Interviewer: A lone tryptophan sits on a strand of this target, in a surface rich in acidic residues. The protein is the biotin carboxyl carrier subunit of acetyl-CoA carboxylase from an unclassified Roseovarius, and the binder is an antibody Fv.

The target sequence is: MARTEITATVTGSVWEVPVSVGDSVLEGDELVVAEAMKMEIAIAATVSGTVVELRVAKDDEIEEGAVIAVIES

The starting design is: VH: EVQLVQSGAELKKPGESLKISCKASGYDFTRDKVVWVRQMPGEGLEWMGSILPSDSRARYSLSFEGRVTFSVDKSTTTAYLQWSSLKVSDSAIYYCARRSINVSDGGRLDPWGQGTLVTVSS VL: DIVMTQSPSSLSASVGDRVTITCRASQSISSYLNWYQQKPGKAPKVLIYAASRLQSGIPSRFSGSGSGSHFTLTISSLQPEDFATYYCQEASLTLPSTFGQGTKVEIK

Folding the sequences together gives this model.
């Protein structure tokens, strides 16, 4: 089974985390919605699979390039 | 089949409280947002706000913030819209709708509930 | 808040006509624009999403185009069942999400 790290595309704060560890997701599903530069930006799954790690929660600060989730496919 | 079924029409007086329901079926209720939309008689559609059932985080348009409350019950897959004190100007049809969390779905509202008519009169 | 402005507010047309409805956003919304049809006494239904994608089950005479701040819904050959009110909706993650004021399409 392959594990894919999902990285933050922006620096900002976590507004929503619409998924939980153990959820099945499709490519394109919103994993984390961040607020950056007064905009809400979705960080989406790049593959379909199962969320095996979530490293952020709502209201956390995140930095561009940080791993926020891991999908196992 | 994905469905949203709303509670029946309401006839209320100003100052009364009200809670109307939107029962979801046919999809994972916790994964997608529920959006509430108002349509006043003879007028267009107004986005009231949304709630994410997984963490019950609600967002309200400025016009509705402080005037209504959204809530969910995950065990019954039901979303609620609530007023603490109705006004005559709250008379309208209220819709719930599902919004997918997948970016490829474009934020479309599909399906919609059938609507709940709320009439507030003295 | 993003303001969505539709034009025209209403129009009269005959069966078979080509109908064009436009929607302008007060700022760029990329392609996060959806179109809905509503008939009297009924809930709205989605026709077009992501500016140009046709919803499953919607006839191919409906099409959408545009990006950024200017969008168009086209009905290539109006049918009797197409007389309705049409709404655009800004659906980006920036809140609040907003609808245009609607365009009523009536029989001439």
């Amino acid at each position: 089974m392959a594990r894919t790290e999902i990285t933050a595309t922006v620096t900002g704060s976590v507004w929503e985390v619409p998924v939980s560890v153990g959820d099945s997701v499709l490519e394109g599903d919103e994993l984390v919605v961040a607020e950056a530069m007064k905009m809400e930006i979705a960080i989406a799954a790049t593959v379909s699979g199962t969320v095996v790690e979530l490293r952020v929660a709502k209201d956390d600060e995140i930095e561009e390039g940080a791993v926020i989730a891991v999908i196992e496919s | 089949e994905v469905q949203l079924v709303q509670s029946g029409a309401e006839l209320k007086k100003p100052g009364e409280s009200l809670k109307i329901s939107c029962k979801a079926s046919g999809y994972d209720f916790t994964r997608d947002k529920v959006v509430w939309v108002r349509q006043m008689p003879g007028e267009g559609l107004e986005w009231m706000g949304s709630i994410l059932p997984s963490d019950s985080r609600a967002r309200y348009s400025l016009s509705f913030e402080g005037r209504v409350t959204f809530s969910v019950d995950k065990s019954t897959t039901t979303a609620y819209l609530q007023w603490s004190s109705l006004k005559v100007s709250d008379s309208a049809i209220y819709y719930c709708a599902r919004r997918s969390i997948n970016v490829s779905d474009g934020g479309r509202l599909d399906p919609w509930g059938q609507g709940t008519l709320v009439t507030v009169s003295s | 808040d993003i303001v969505m402005t539709q034009s025209p507010s209403s129009l009269s047309a005959s069966v078979g006509d080509r109908v064009t409805i436009t929607c302008r956003a007060s700022q760029s919304i990329s392609s996060y624009l959806n179109w809905y049809q509503q008939k009297p006494g009924k809930a709205p239904k989605v026709l077009i999403y992501a500016a140009s994608r046709l919803q499953s089950g919607i006839p191919s005479r409906f099409s959408g185009s545009g990006s950024g701040s200017h969008f168009t819904l086209t009905i290539s050959s109006l049918q009797p069942e197409d007389f309705a009110t049409y709404y655009c909706q800004e659906a980006s993650l920036t809140l609040p999400s907003t609808f245009g004021q609607g365009t009523k399409v009536e029989i001439k």

How should I read your answers?

Designer: The structures are computed rather than measured, so every effect on binding is a prediction. H: and L: mark the antibody's heavy and light chains, each numbered sequentially, and residues without a prefix belong to the target. Each substitution is made on the working design, the best so far. The starting design has no reliable pose on the target.

Interviewer: Would I regret ordering H:L52V?

Designer: Probably, since predicted binding gets worse. Valine shortens a hydrophobic side chain in CDR-H2, but neither version docks convincingly, so no contact explains the difference. The starting design stays.

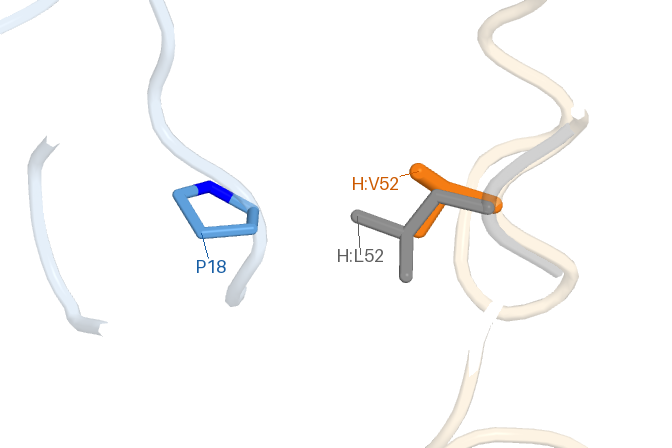
H:L52V near Pro18, with the old binder laid onto the new pose; in the close-ups, old side chains are gray, new ones orange and target residues blue. These views use one predicted model apiece and draw its polar contacts as dashes; the discussion ignores those that don't recur across predictions.

Interviewer: In the model, does H:R59Y tighten or loosen the complex?

Designer: It loosens it. An aromatic ring replaces a positive charge in CDR-H2, which may suit an acidic target poorly, though both poses are too uncertain to say. H:Arg59 remains.

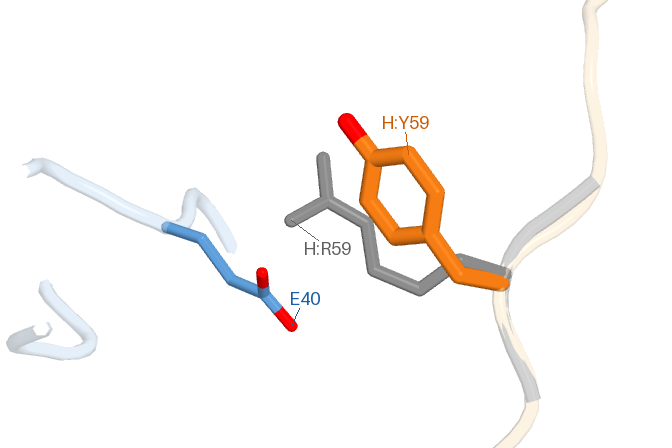
H:R59Y near Glu40, with the old binder laid onto the new pose.

Interviewer: Is H:R31Y neutral for binding?

Designer: No, it's predicted to be detrimental. It is the same exchange, now in CDR-H1, and again there is no dependable interface to inspect. We keep the arginine.

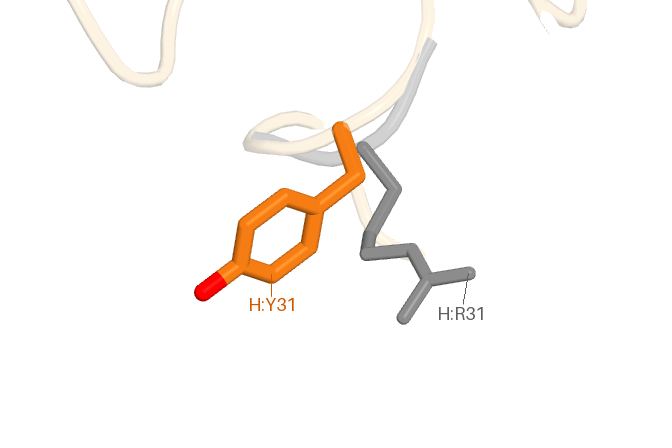
H:R31Y, with the old binder laid onto the new pose and no target residue close enough to draw.

Interviewer: Does L:L93G leave the target more firmly bound?

Designer: Yes, far more firmly in the prediction. A defined pose appears, with L:Gly93 in CDR-L3 forming a backbone-to-backbone hydrogen bond with Glu40. Removing the side chain plausibly lets the loop lie against that target strand. This becomes the working design.

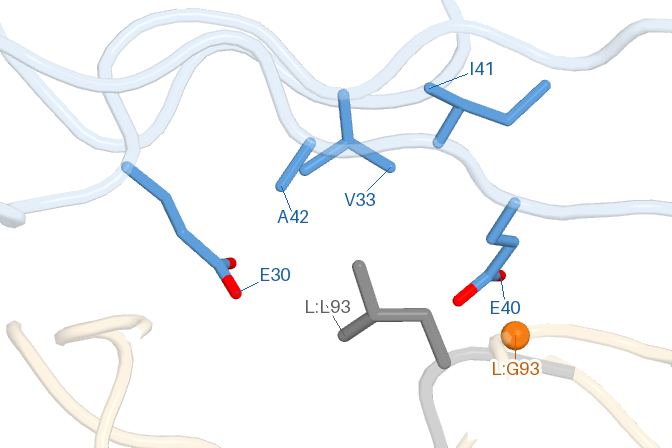
L:L93G with Glu30, Val33, Glu40, Ile41 and Ala42.

Interviewer: Would ordering H:R57V give me a better binder?

Designer: No, the prediction is a far worse one. H:Arg57 in CDR-H2 lies against Trp15, hydrogen-bonds to its backbone and forms a salt bridge with Asp59, despite touching the like-charged Lys58. Valine keeps only the Lys58 contact. Other residues take up Trp15, but H:Arg59 loses its Glu35 salt bridge. Arginine's reach and charge seem worth the nearby repulsion, and it stays.

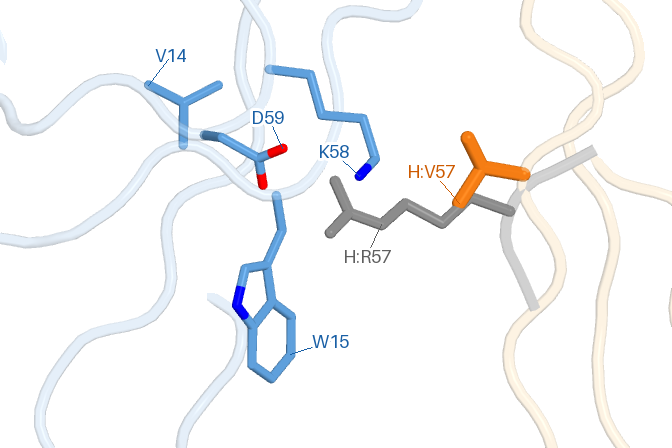
H:R57V with Val14, Trp15, Lys58 and Asp59.

Interviewer: Is H:S54W an order I'd regret?

Designer: No, it greatly improves predicted binding. The serine in CDR-H2 has no lasting contact, whereas tryptophan rests on Pro18 and Val19 and hydrogen-bonds to the Val17 backbone. Its ring suits that nonpolar patch while supplying a polar NH. H:Arg31 also gains a hydrogen bond to the Pro18 backbone, although H:Lys33 loses a salt bridge with Glu16. The working design now includes H:Trp54.

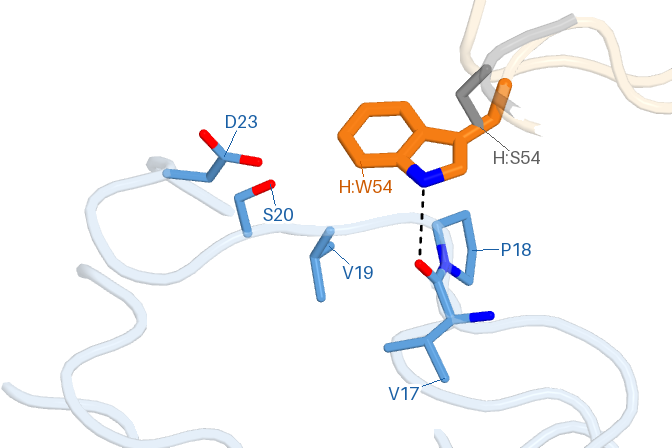
H:S54W with Val17, Pro18, Val19, Ser20 and Asp23.

Interviewer: Do H:R59N and H:I101T together tighten or loosen the modelled complex?

Designer: They loosen it greatly, and the pose becomes unreliable. H:Arg59 had salt bridges with Glu35 and Glu40 and lay against Trp15. H:Ile101, in CDR-H3, touched Pro18 and paired backbones with Glu30. The replacements give up charge and nonpolar bulk, respectively, but I can't divide the blame. Both are dropped.

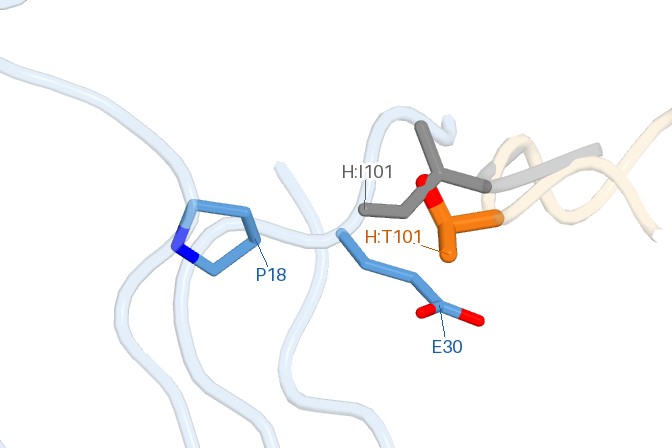
H:I101T near Pro18 and Glu30, with the variant laid onto the earlier design's pose.

Interviewer: Is combining L:G93Q with L:L95I a neutral change?

Designer: No, it's computed to be very detrimental, with no trustworthy pose. In the working design, these CDR-L3 positions bond to the backbones of Glu40 and Lys38, respectively. A new side chain at 93 or earlier branching at 95 could disturb that pairing. Neither is kept.

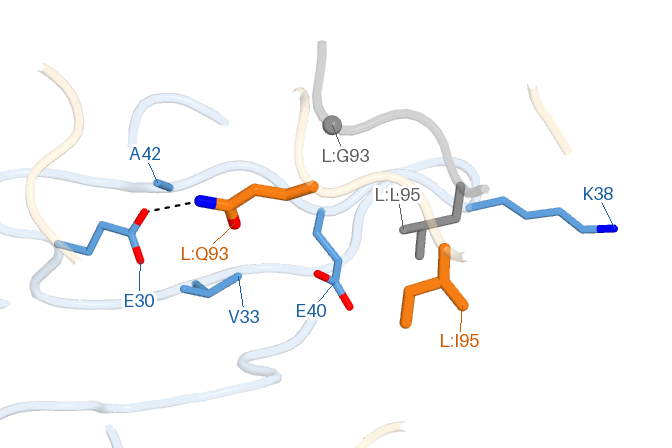
L:G93Q and L:L95I with Glu30, Val33, Lys38, Glu40 and Ala42.

Interviewer: Does L:G93E hold the target more firmly than the working design does?

Designer: No, far less firmly, the model says. The docking again turns uncertain. Glutamate brings both bulk and negative charge to where glycine meets Glu40, and either could be the trouble. Glycine stays.

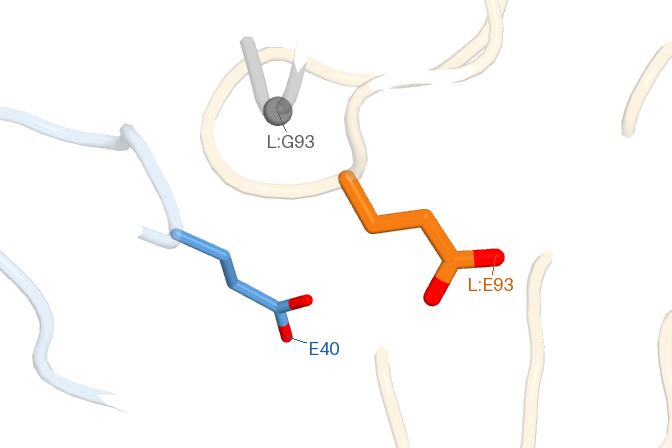
L:G93E near Glu40, with the variant laid onto the earlier design's pose.

Interviewer: Would I get a better binder by ordering H:I101R with L:T94V?

Designer: Yes, a better one is predicted. H:Arg101 keeps the backbone bond to Glu30 and trades isoleucine's packing on Pro18 and Glu30 for a salt bridge with Asp29. In CDR-L3, threonine only grazed Lys38 and Met39, while valine settles against the nonpolar Met39. H:Arg31 also picks up a salt bridge with Asp23. Either substitution could be responsible, and both enter the working design.

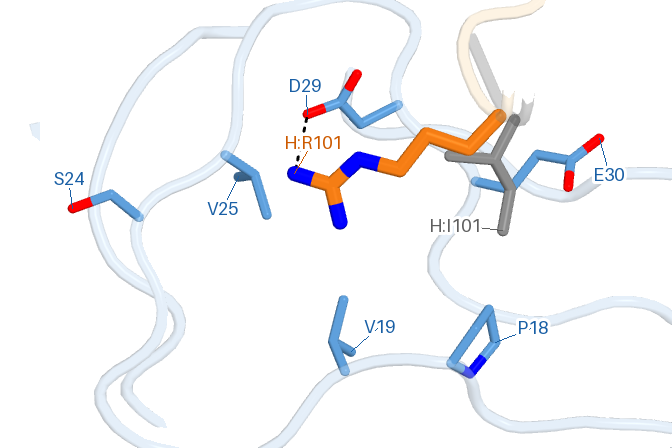
H:I101R with Pro18, Val19, Ser24, Val25, Asp29 and Glu30.

Interviewer: Would I regret L:G93Q on its own?

Designer: Probably, as predicted binding gets much worse. Glutamine hydrogen-bonds to Glu30 and touches Glu40, but glycine's backbone bond is gone. Contacts rearrange elsewhere, and H:Lys33 loses its salt bridge with Glu40. Leucine, glutamate and glutamine all fare poorly here, suggesting that the loop needs glycine's small size or flexibility. We retain it.

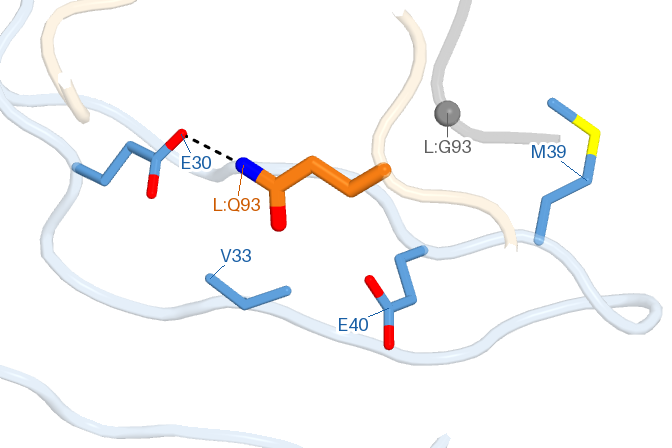
L:G93Q with Glu30, Val33, Met39 and Glu40.

Interviewer: Does H:N102F make the computed complex tighter or looser?

Designer: Much looser. H:Asn102 in CDR-H3 sits against Gly28 and hydrogen-bonds to Asp29 and the Glu27 backbone. Phenylalanine leans on Leu26 and Asp29 instead, and neighboring H:Val103 loses its packing against Gly28 and Ala44. The ring may be too bulky for this target loop, so it isn't adopted.

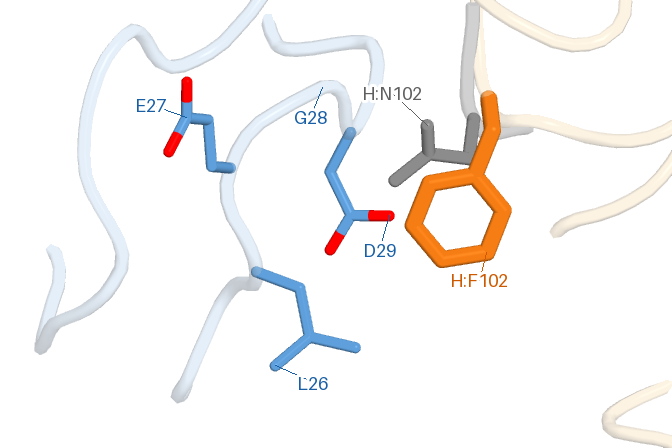
H:N102F with Leu26, Glu27, Gly28 and Asp29.

Interviewer: Are H:R57L and H:R101Y, taken together, neutral for binding?

Designer: No, they're predicted to do considerable harm. Leucine touches Glu16, abandoning arginine's contacts with Trp15, Lys58 and Asp59. Tyrosine keeps the Glu30 backbone bond but offers Asp29 a hydrogen bond in place of a salt bridge. H:Arg59 also loses its Glu35 salt bridge, as it did with valine at 57. That echo points toward position 57, though this design can't separate the two. Both arginines stay.

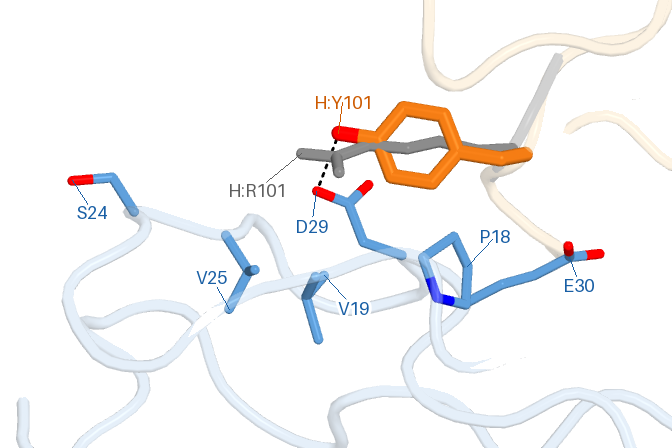
H:R101Y with Pro18, Val19, Ser24, Val25, Asp29 and Glu30.

Interviewer: I'm curious whether H:N102S leaves the target bound more firmly.

Designer: No, about as firmly in the model. Serine only brushes Gly28 and Asp29, without asparagine's hydrogen bonds. Those bonds therefore seem dispensable, which makes bulk the likelier problem with phenylalanine. The working design keeps asparagine.

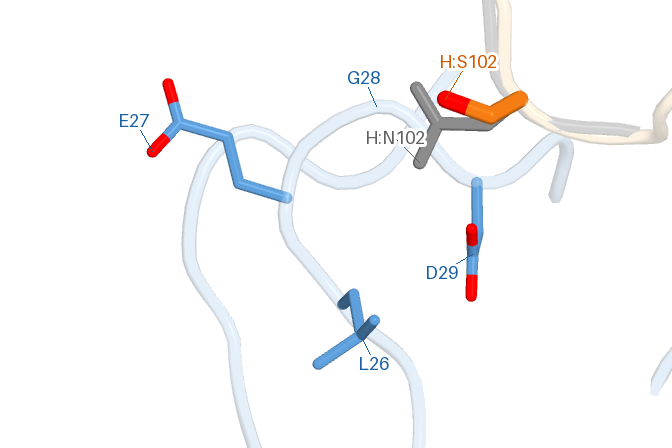
H:N102S with Leu26, Glu27, Gly28 and Asp29.

Interviewer: Would ordering L:S92W get me a better binder?

Designer: No, a far worse one is expected. The CDR-L3 serine hardly meets Met39 and Glu40, and tryptophan does lie against Met39. But H:Arg57 loses its hydrogen bond to Trp15, and H:Arg101 its packing against Asp29. I infer that the ring gains a local contact by unsettling the wider interface. Serine remains.

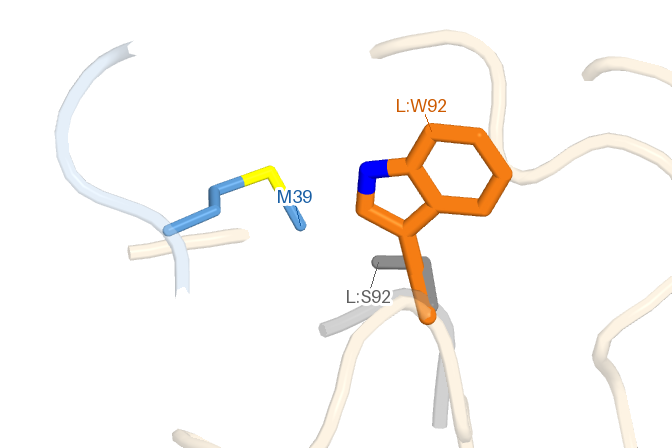
L:S92W with Met39.

Interviewer: Would I be sorry to have ordered H:R31D?

Designer: Probably, because predicted binding falls sharply. H:Arg31 bonds to the Pro18 backbone and pairs with Asp23. Aspartate holds no persistent contact, and the pose shifts. It is shorter, can't donate that hydrogen bond and would likely repel Asp23. We stay with arginine.

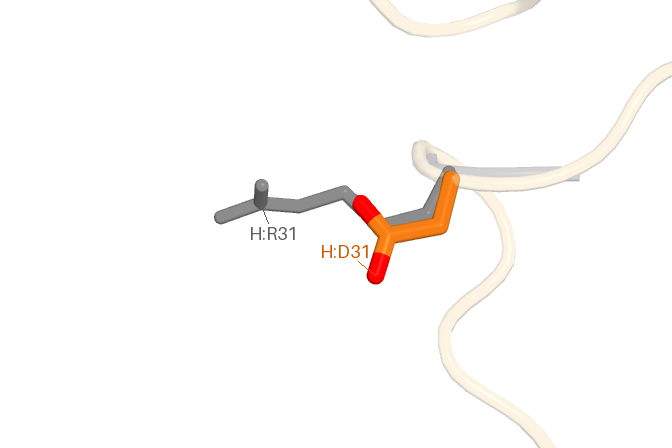
H:R31D, with the old binder laid onto the new pose and no target residue close enough to draw.

Interviewer: Does H:R101K tighten or loosen the complex in the model?

Designer: Neither; it's about the same. Lysine reproduces the packing and salt bridge with Asp29 and the backbone bond to Glu30, so either long, positive side chain appears to serve. Arginine stays in place.

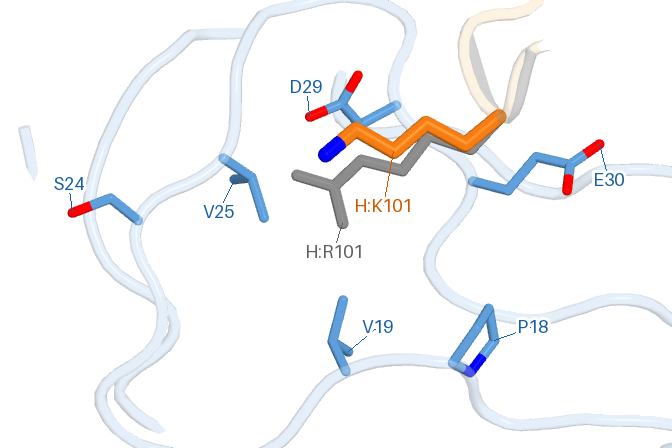
H:R101K with Pro18, Val19, Ser24, Val25, Asp29 and Glu30.

Interviewer: Which design comes out best overall?

Designer: The one carrying L:L93G, H:S54W, H:I101R and L:T94V. It is predicted to bind far better than the start, with a confidently modelled interface.

Its sequence is: VH: EVQLVQSGAELKKPGESLKISCKASGYDFTRDKVVWVRQMPGEGLEWMGSILPWDSRARYSLSFEGRVTFSVDKSTTTAYLQWSSLKVSDSAIYYCARRSRNVSDGGRLDPWGQGTLVTVSS VL: DIVMTQSPSSLSASVGDRVTITCRASQSISSYLNWYQQKPGKAPKVLIYAASRLQSGIPSRFSGSGSGSHFTLTISSLQPEDFATYYCQEASGVLPSTFGQGTKVEIK

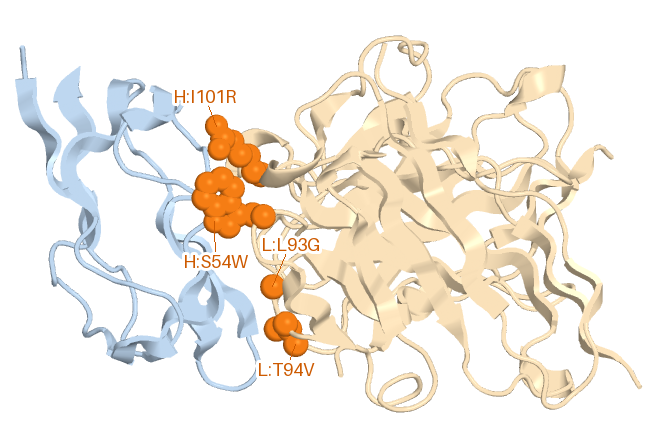
The whole final complex, with the target pale blue, the binder pale orange and side chains that differ from the start as orange spheres.

Interviewer: So what does this target want from a binder?

Designer: The predictions favor long, positive side chains facing its acidic residues. H:Arg31 meets Asp23, H:Arg57 meets Asp59, and H:Arg59 spans Glu35 and Glu40, with those last two arginines also resting on Trp15. Arginine or lysine at H:101 serves Asp29. H:Lys33 and H:Arg99 add salt bridges to Glu40 and Glu30, though neither is varied here.

They also favor close backbone pairing: L:Gly93 with Glu40, L:Leu95 with Lys38, H:Arg101 with Glu30 and H:Val103 with Gly28. That goes with glycine at L:93 and small residues at L:92 and H:102. Tryptophan at H:54 covers Pro18 and Val19, and valine at L:94 fits Met39, although its separate benefit is unknown.

The changes to avoid, by these predictions, are removing or reversing the arginines' charges, adding a side chain at L:93, and putting large rings at L:92 or H:102, where the new contacts appear to cost more than they bring.